# Designing a minibinder for a Streptomyces SnoaL-like protein

The target is a SnoaL-like domain-containing protein from Streptomyces, and the sequence used here may be one domain of it. The binding site spans strands, loops and part of a helix, with hydrophobic and charged patches.

Target sequence: MTPNGFPDLPVRVRTYLDAHTRHDVPTAADCFAPAVVVVDDGRAHRGRDAVRAWLDRTSTEYTYTTTPLTAVPHDDRHWTVTQRLEGDFPGGTVDLAHAFTLDDDGRITELTITPCM

Starting 71-residue minibinder: RRVIAKNRKAALRVLREMLEKINNGEIDPLDIDLEVYYTDDDGELRRYAFKRGGSIFLHALRWAIRELESQ

The two are predicted to dock like this:
Amino acid sequence: MTPNGFPDLPVRVRTYLDAHTRHDVPTAADCFAPAVVVVDDGRAHRGRDAVRAWLDRTSTEYTYTTTPLTAVPHDDRHWTVTQRLEGDFPGGTVDLAHAFTLDDDGRITELTITPCM
Amino acid sequence: RRVIAKNRKAALRVLREMLEKINNGEIDPLDIDLEVYYTDDDGELRRYAFKRGGSIFLHALRWAIRELESQ
């Protein structure tokens, strides 16, 4: 599987998305700032410990593929990456928008995940 | 958790109750699997399976609710 197909992605956004796809929790967790907030379909996880627990628990027994659809730079610290997931869950397909906010060091300080339908 | 519902309307009630409990914080979608079986209007046994996983779980749950409502 090739990495995300958007060559202009900030390094930690690309690293996070690739690591998450392969369930590499330590690598994914290292992309976040200490005071990170993740909002996953309206549910907030605040701080390093909660986000690490969220990463551990988002592993799923669904079999699915991930296809990059769009990557939109709103500015150099705010990006939205949309991925299409297709698999053996009810509905079979979901597009997930990932809104990333980065700090001065390029770490992710906020991630909001929203279904696009 | 496995639920056997009598029919489509009972299955829909089960799914709506699960969504409500998630929305009010009573149930964490990262901690629960759900299977719902029901007999549809044509007499066929149907099954929805929702595996823990955050956004996928909730998407699948909302999708199934809309599907059952459209029948």

Every structure and effect on binding here is a computed estimate, plausible but not measured. Each mutant is made from the best design so far, called the reference, and compared with it.

Mutant 1. Trp63 to Leu changes a residue in the binder's second helix that rests on the target's Pro90 and Gly91. Engagement with the target likely fades sharply, so Trp63 stays. The mutant has no reliable modelled placement, which leaves no contacts to inspect, but leucine may be too small to cover this loop as an aromatic ring does.

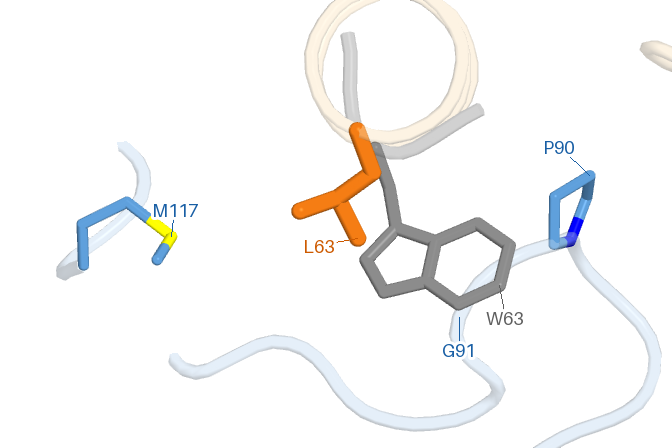
Trp63 to Leu, with the old side chain in gray, the new one in orange, and target Pro90, Gly91 and Met117 in blue. Each close-up shows one of several predicted models, with close polar atoms joined by dashes; only those that persist from model to model count as bonds in the text.

Mutant 2. His59 to Phe, in the same helix, replaces a ring that touches target Phe89 and Val94 and hydrogen-bonds to the Thr93 backbone. The variant shows better predicted binding and becomes the reference. Phenylalanine gives up the hydrogen bond but lies against target Phe89, Gly91, Thr93, Val94 and Met117. Broader nonpolar contact probably outweighs the lost bond.

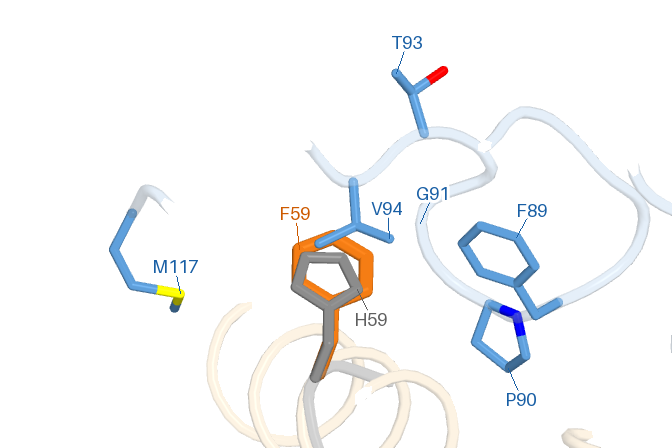
His59 to Phe, beside target Phe89, Gly91, Thr93, Val94 and Met117.

Mutant 3. Phe50 to Ile comes with Arg52 to Lys. Phe50, in the binder's third strand, leans on target Pro90, while Arg52, in the following loop, makes a backbone hydrogen bond to target Thr60. Against the reference, the prediction is worse, and neither is kept. Lys52 preserves its bond, but Ile50 only grazes target Tyr62 and Pro90, and binder Tyr48 leaves Pro90. Thinner cover of the proline may be the cost, though this pair cannot assign blame.

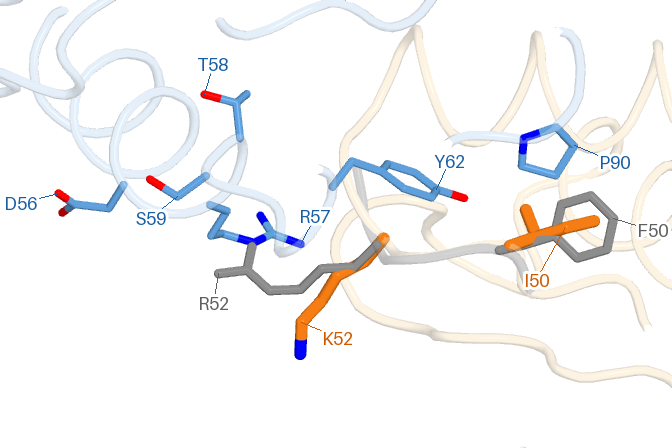
Phe50 to Ile and Arg52 to Lys, with target Arg57, Thr58, Ser59, Tyr62 and Pro90.

Mutant 4. Glu20 to Arg alters a first-helix position with no lasting target contact, and Gly54 to Asp adds a side chain where the second helix brushes target Asp40. Incorporating both is expected to boost affinity, and this becomes the reference. Arg20 stays off the interface, while Asp54 forms a salt bridge with target Arg43, and binder Phe59 reaches target Pro115. The bridge plausibly outweighs repulsion from nearby Asp40, although the mutations are not separated.

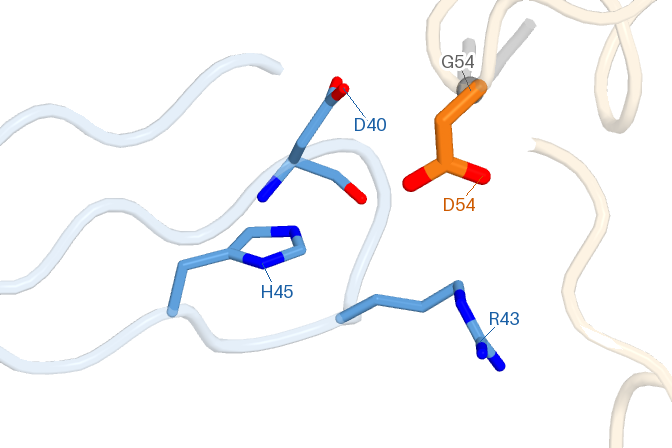
Gly54 to Asp, near target Asp40, Arg43 and His45.

Mutant 5. Phe50 to Ile, now alone, removes the strand's ring from target Pro90. Predicted engagement weakens, and Phe50 is retained. Isoleucine still touches the proline, and binder Asp54 gains a hydrogen bond to target His45, but binder Phe59 loses target Pro115. A flat aromatic face probably fits the proline better than a branched side chain.

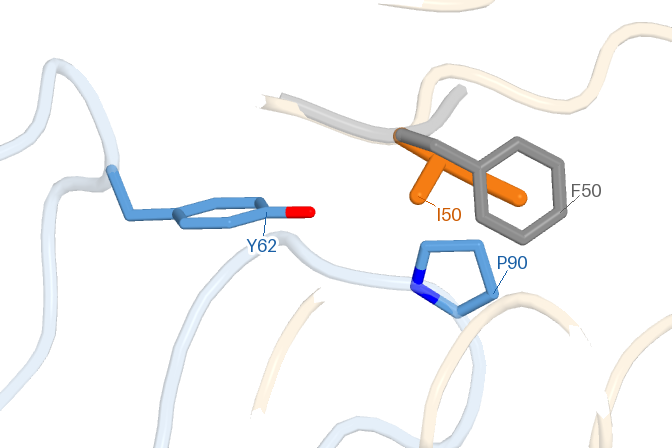
Phe50 to Ile, beside target Tyr62 and Pro90.

Mutant 6. Leu30 to Glu changes a binder loop residue lying against target Arg57, and Arg66 to Glu reverses a second-helix charge with no steady partner on the target. The variant shows far poorer predicted binding and is dropped. No dependable bound arrangement emerges, so contacts cannot explain the result. Losing leucine's nonpolar surface could matter, as could the shift toward negative charge.

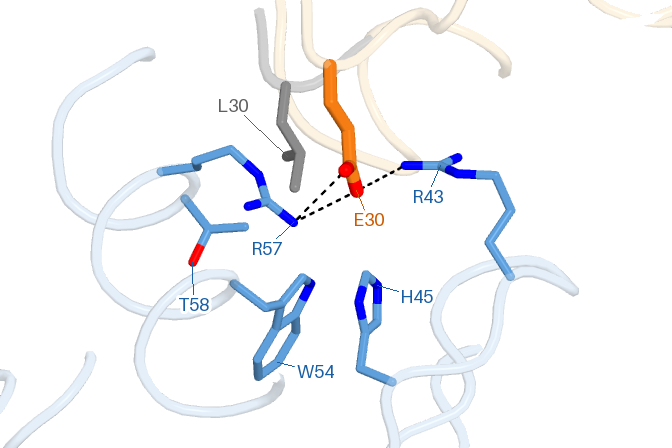
Leu30 to Glu, with target Arg43, His45, Trp54, Arg57 and Thr58.

Mutant 7. Pro29 to Ile replaces the neighboring loop residue, which sits against target Arg43. It compares unfavorably with the reference in the prediction, so proline stays. Isoleucine still meets Arg43, but binder Asp54 loses its salt bridge to that arginine and picks up target Thr58. The rigid proline may help hold the geometry that the bridge needs.

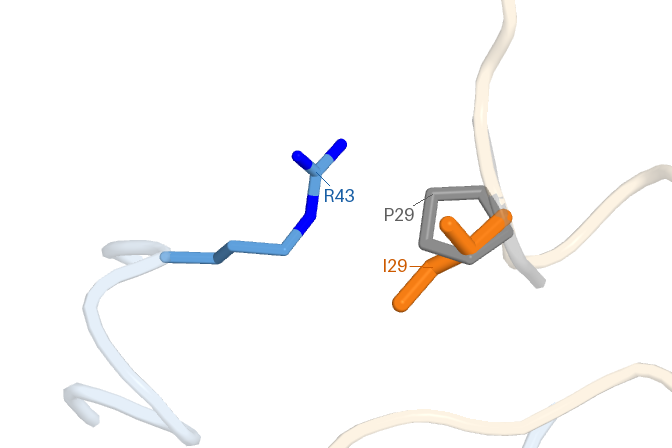
Pro29 to Ile, next to target Arg43.

Mutant 8. Asp54 to Asn neutralizes the binder residue that bridges to target Arg43 while sitting close to target Asp40. The mutation is expected to reduce affinity and is not kept. Asparagine hydrogen-bonds to Asp40, but the salt bridge disappears, along with binder Phe59's contact with target Pro115. Since the two side chains are similar in size, the charge itself appears valuable, even beside another acid.

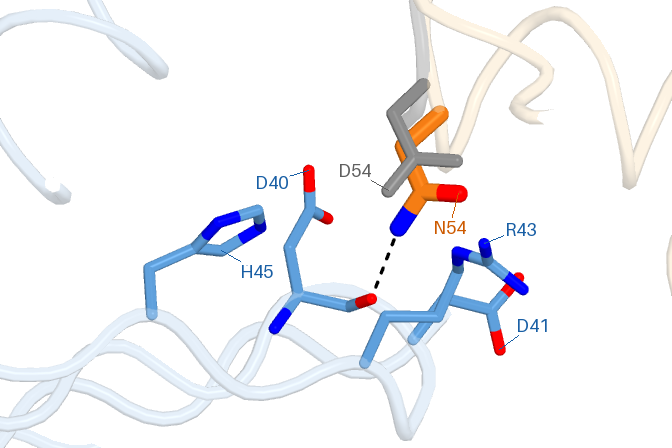
Asp54 to Asn, with target Asp40, Asp41, Arg43 and His45.

Mutant 9. Arg52 to Thr changes a loop residue that now has no stable target contact, and Arg62 to Tyr replaces the second helix's salt-bridge partner for target Asp41. Engagement likely falls steeply, and the reference stands. Thr52 makes a backbone hydrogen bond to target Ser59, but Tyr62 of the binder finds no lasting partner. The bridges from binder Asp28 to target Arg57 and from binder Asp54 to target Arg43 also vanish, suggesting a wider breakdown of charge pairing.

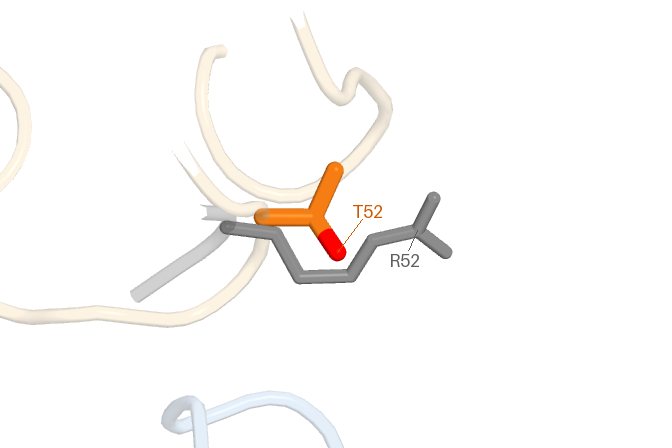
Arg52 to Thr, with no target residue close enough to draw.

Mutant 10. Asp54 to Gly removes the binder side chain touching target Asp40 and Arg43, while Trp63 to Tyr shrinks the ring on target Pro90 and Gly91. The variant shows poorer modelled binding and is set aside. Tyrosine keeps those loop contacts, and glycine makes a backbone hydrogen bond to target Glu61. The missing Arg43 salt bridge could explain the decline, so tyrosine's own effect remains uncertain.

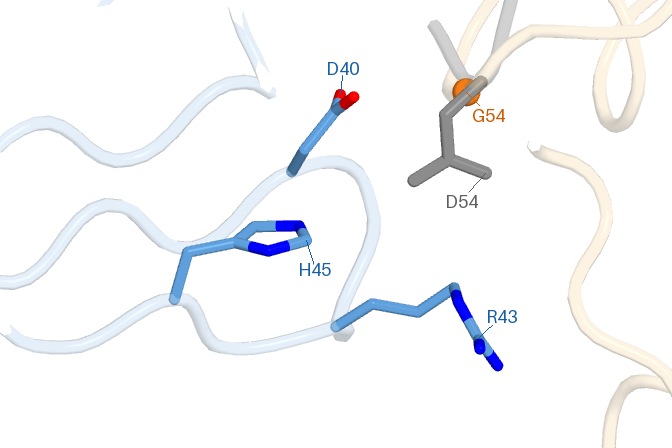
Asp54 to Gly, near target Asp40, Arg43 and His45.

Mutant 11. Tyr48 to Arg alters a third-strand residue on target Pro90, and Leu58 to Ile alters a second-helix residue against target Asp41. Relative to the reference, the computed result is far worse, and both are discarded. Arg48 still reaches Pro90, whereas Ile58 only skims Asp41 and Arg43. Losing an aromatic ring or placing a beta-branched residue in the helix might hurt, but the modest contact changes hardly explain so large a drop.

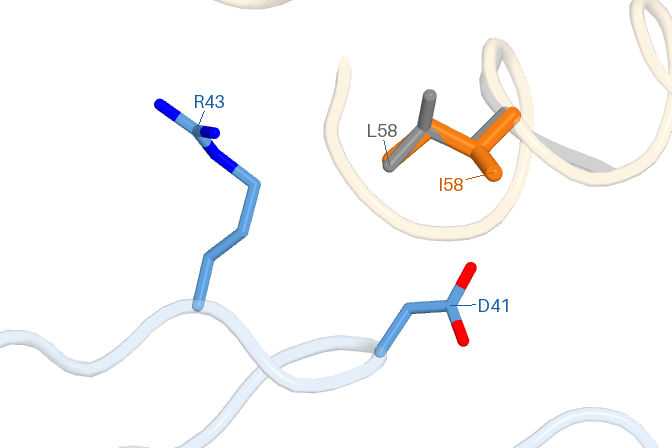
Leu58 to Ile, beside target Asp41 and Arg43.

Mutant 12. Ser55 to Asn and Ile56 to Val change neighbors in the second helix. The serine hydrogen-bonds to target Asp40 and touches Leu96, while the isoleucine nestles among target Tyr64, Leu85 and Phe89. Incorporating both is predicted to leave affinity about the same, and the reference is unchanged. Asn55 bonds to Tyr64 instead, and Val56 retains only Phe89. The new bond may offset the reduced packing, or both positions may tolerate modest changes.

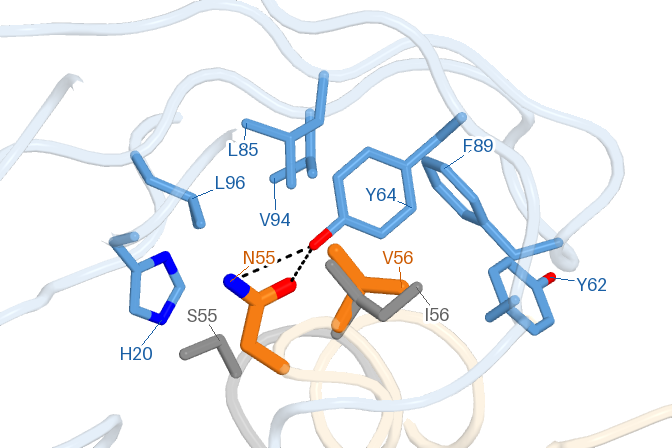
Ser55 to Asn and Ile56 to Val, among target Tyr62, Tyr64, Leu85, Phe89 and Leu96.

Mutant 13. Ala10 to Glu affects a first-helix position without steady target contact, and Ala60 to Ser adds a hydroxyl where the second helix meets target Pro90. Engagement likely intensifies, and both mutations enter the reference. Glu10 stays off the interface, while Ser60 keeps the Pro90 contact and hydrogen-bonds to its backbone. Elsewhere, binder Lys51 bridges to target Glu61, binder Leu30 meets target Thr58 and binder Asp54 bonds to target His45, though binder Phe59 loses target Pro115 and Met117. Serine's bond is a plausible cause, but it is not tested alone.

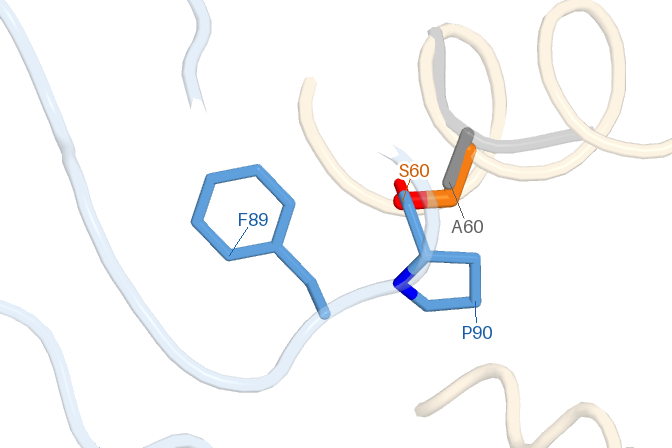
Ala60 to Ser, beside target Phe89 and Pro90.

Mutant 14. Leu34 to Phe enlarges a second-strand residue with no persistent target contact, and Ala49 to Val enlarges a third-strand residue that just brushes target Tyr62 and Pro90. The variant shows essentially unchanged predicted binding and is not adopted. Binder Phe59 regains target Met117, but neither new side chain adds a contact, which probably explains the flat result.

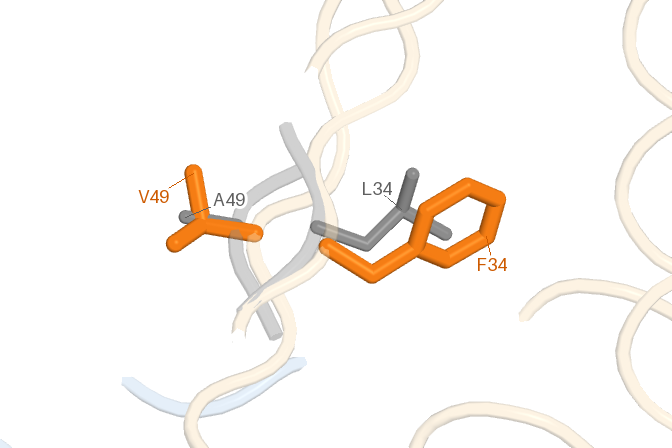
Leu34 to Phe and Ala49 to Val, with no target residue near enough to show.

Mutant 15. Val14 to Ala trims a first-helix residue that has no regular contact with the target. The prediction is worse than for the reference, so valine stays. Alanine is also off the interface, yet binder Leu30 loses target Thr58. The effect is presumably indirect, perhaps through looser packing within the binder.

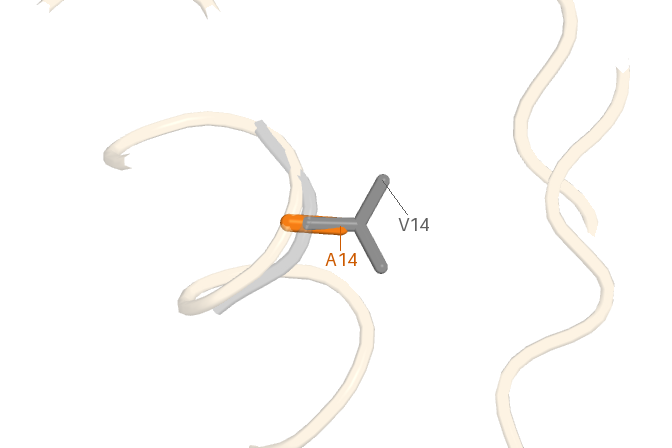
Val14 to Ala, with no target residue within drawing range.

Mutant 16. Ala49 to Val is now made alone, at the strand position that grazes target Tyr62 and Pro90. It is not expected to alter affinity appreciably, and alanine is kept. Valine makes the same glancing contacts, suggesting that a little extra bulk is tolerated here but adds nothing.

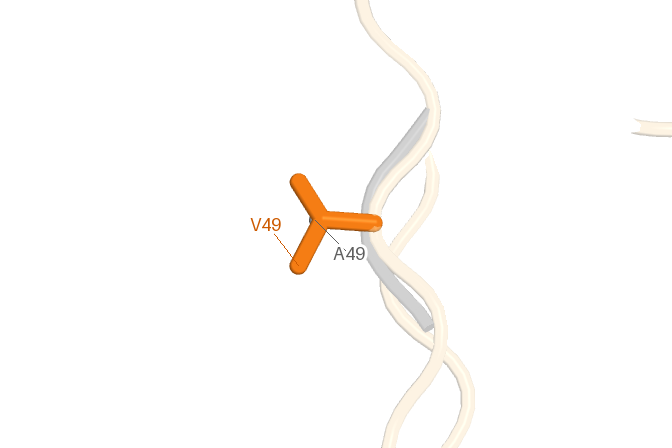
Ala49 to Val, with no target residue close enough to appear.

Mutant 17. Ala49 to Tyr puts a much larger side chain at that same spot beside target Tyr62 and Pro90. Predicted engagement fades greatly, and the reference holds. Tyrosine still makes only slight contact, while binder Arg52 loses the packing and backbone-to-backbone hydrogen bond it has with target Ser59 in the reference. The bulky ring may displace the adjoining loop in a way that valine does not.

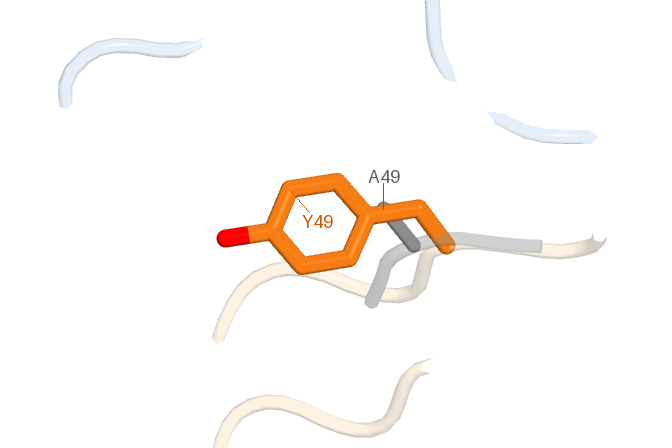
Ala49 to Tyr, with no target residue near enough to draw.

Mutant 18. Asp54 to Ala is paired with Phe59 to Tyr in the second helix. The aspartate bridges to target Arg43 and hydrogen-bonds to target His45 and Trp54, and the phenylalanine covers target Phe89, Gly91, Thr93 and Val94. The variant shows much poorer computed binding and is rejected. Ala54 touches only target Asp40, while Tyr59 keeps the ring's contacts and bonds to the Thr93 backbone. Binder Leu30 and Arg52 also lose contacts. Removing aspartate's polar network is a likely contributor, but tyrosine may share the blame.

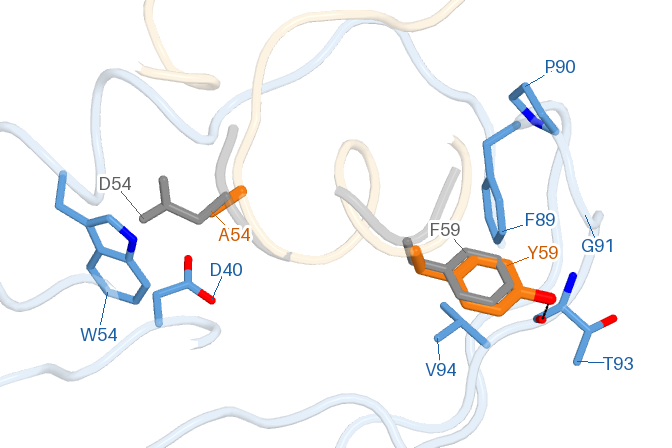
Asp54 to Ala and Phe59 to Tyr, with target Asp40, Trp54, Phe89, Gly91, Thr93 and Val94.

The best design overall is mutant 13, which carries Ala10 to Glu, Glu20 to Arg, Gly54 to Asp, His59 to Phe and Ala60 to Ser. It is predicted to bind far better than the starting design, and its interface is modelled with confidence.

Final sequence: RRVIAKNRKEALRVLREMLRKINNGEIDPLDIDLEVYYTDDDGELRRYAFKRGDSIFLFSLRWAIRELESQ

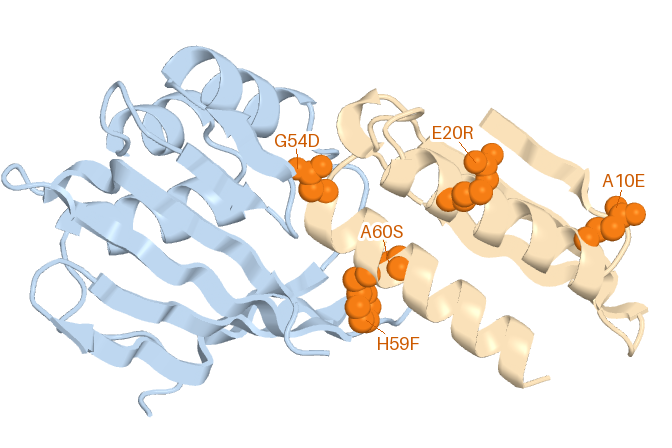
The final complex, with the target in pale blue, the binder in pale orange and side chains that differ from the start as orange spheres.

The predictions favor a binder that surrounds the target's Phe89, Pro90 and Gly91 loop with aromatic rings, supplied here by Tyr48, Phe50, Phe59 and Trp63. Single mutations support the last three directly. Binder Ile56 adds hydrophobic contact nearby, with some apparent room for change, and a small hydrogen-bond donor such as serine seems to suit position 60.

Around that patch, the predictions favor complementary charges. Binder position 54 wants an aspartate facing target Arg43, despite the target's nearby Asp40. Binder Asp28 and Asp31 pair with target Arg57, binder Lys51 with target Glu61, and binder Arg62 with target Asp41, though none of these is tested alone. Binder Pro29 and Leu30 offer nonpolar surfaces to the target's arginines.

The changes to avoid, by these predictions, are swapping the rings on target Pro90 for aliphatic side chains, neutralizing binder position 54, replacing Pro29 with isoleucine and putting a large ring at position 49. Even trimming a residue off the interface, such as binder Val14, can lower the expected affinity.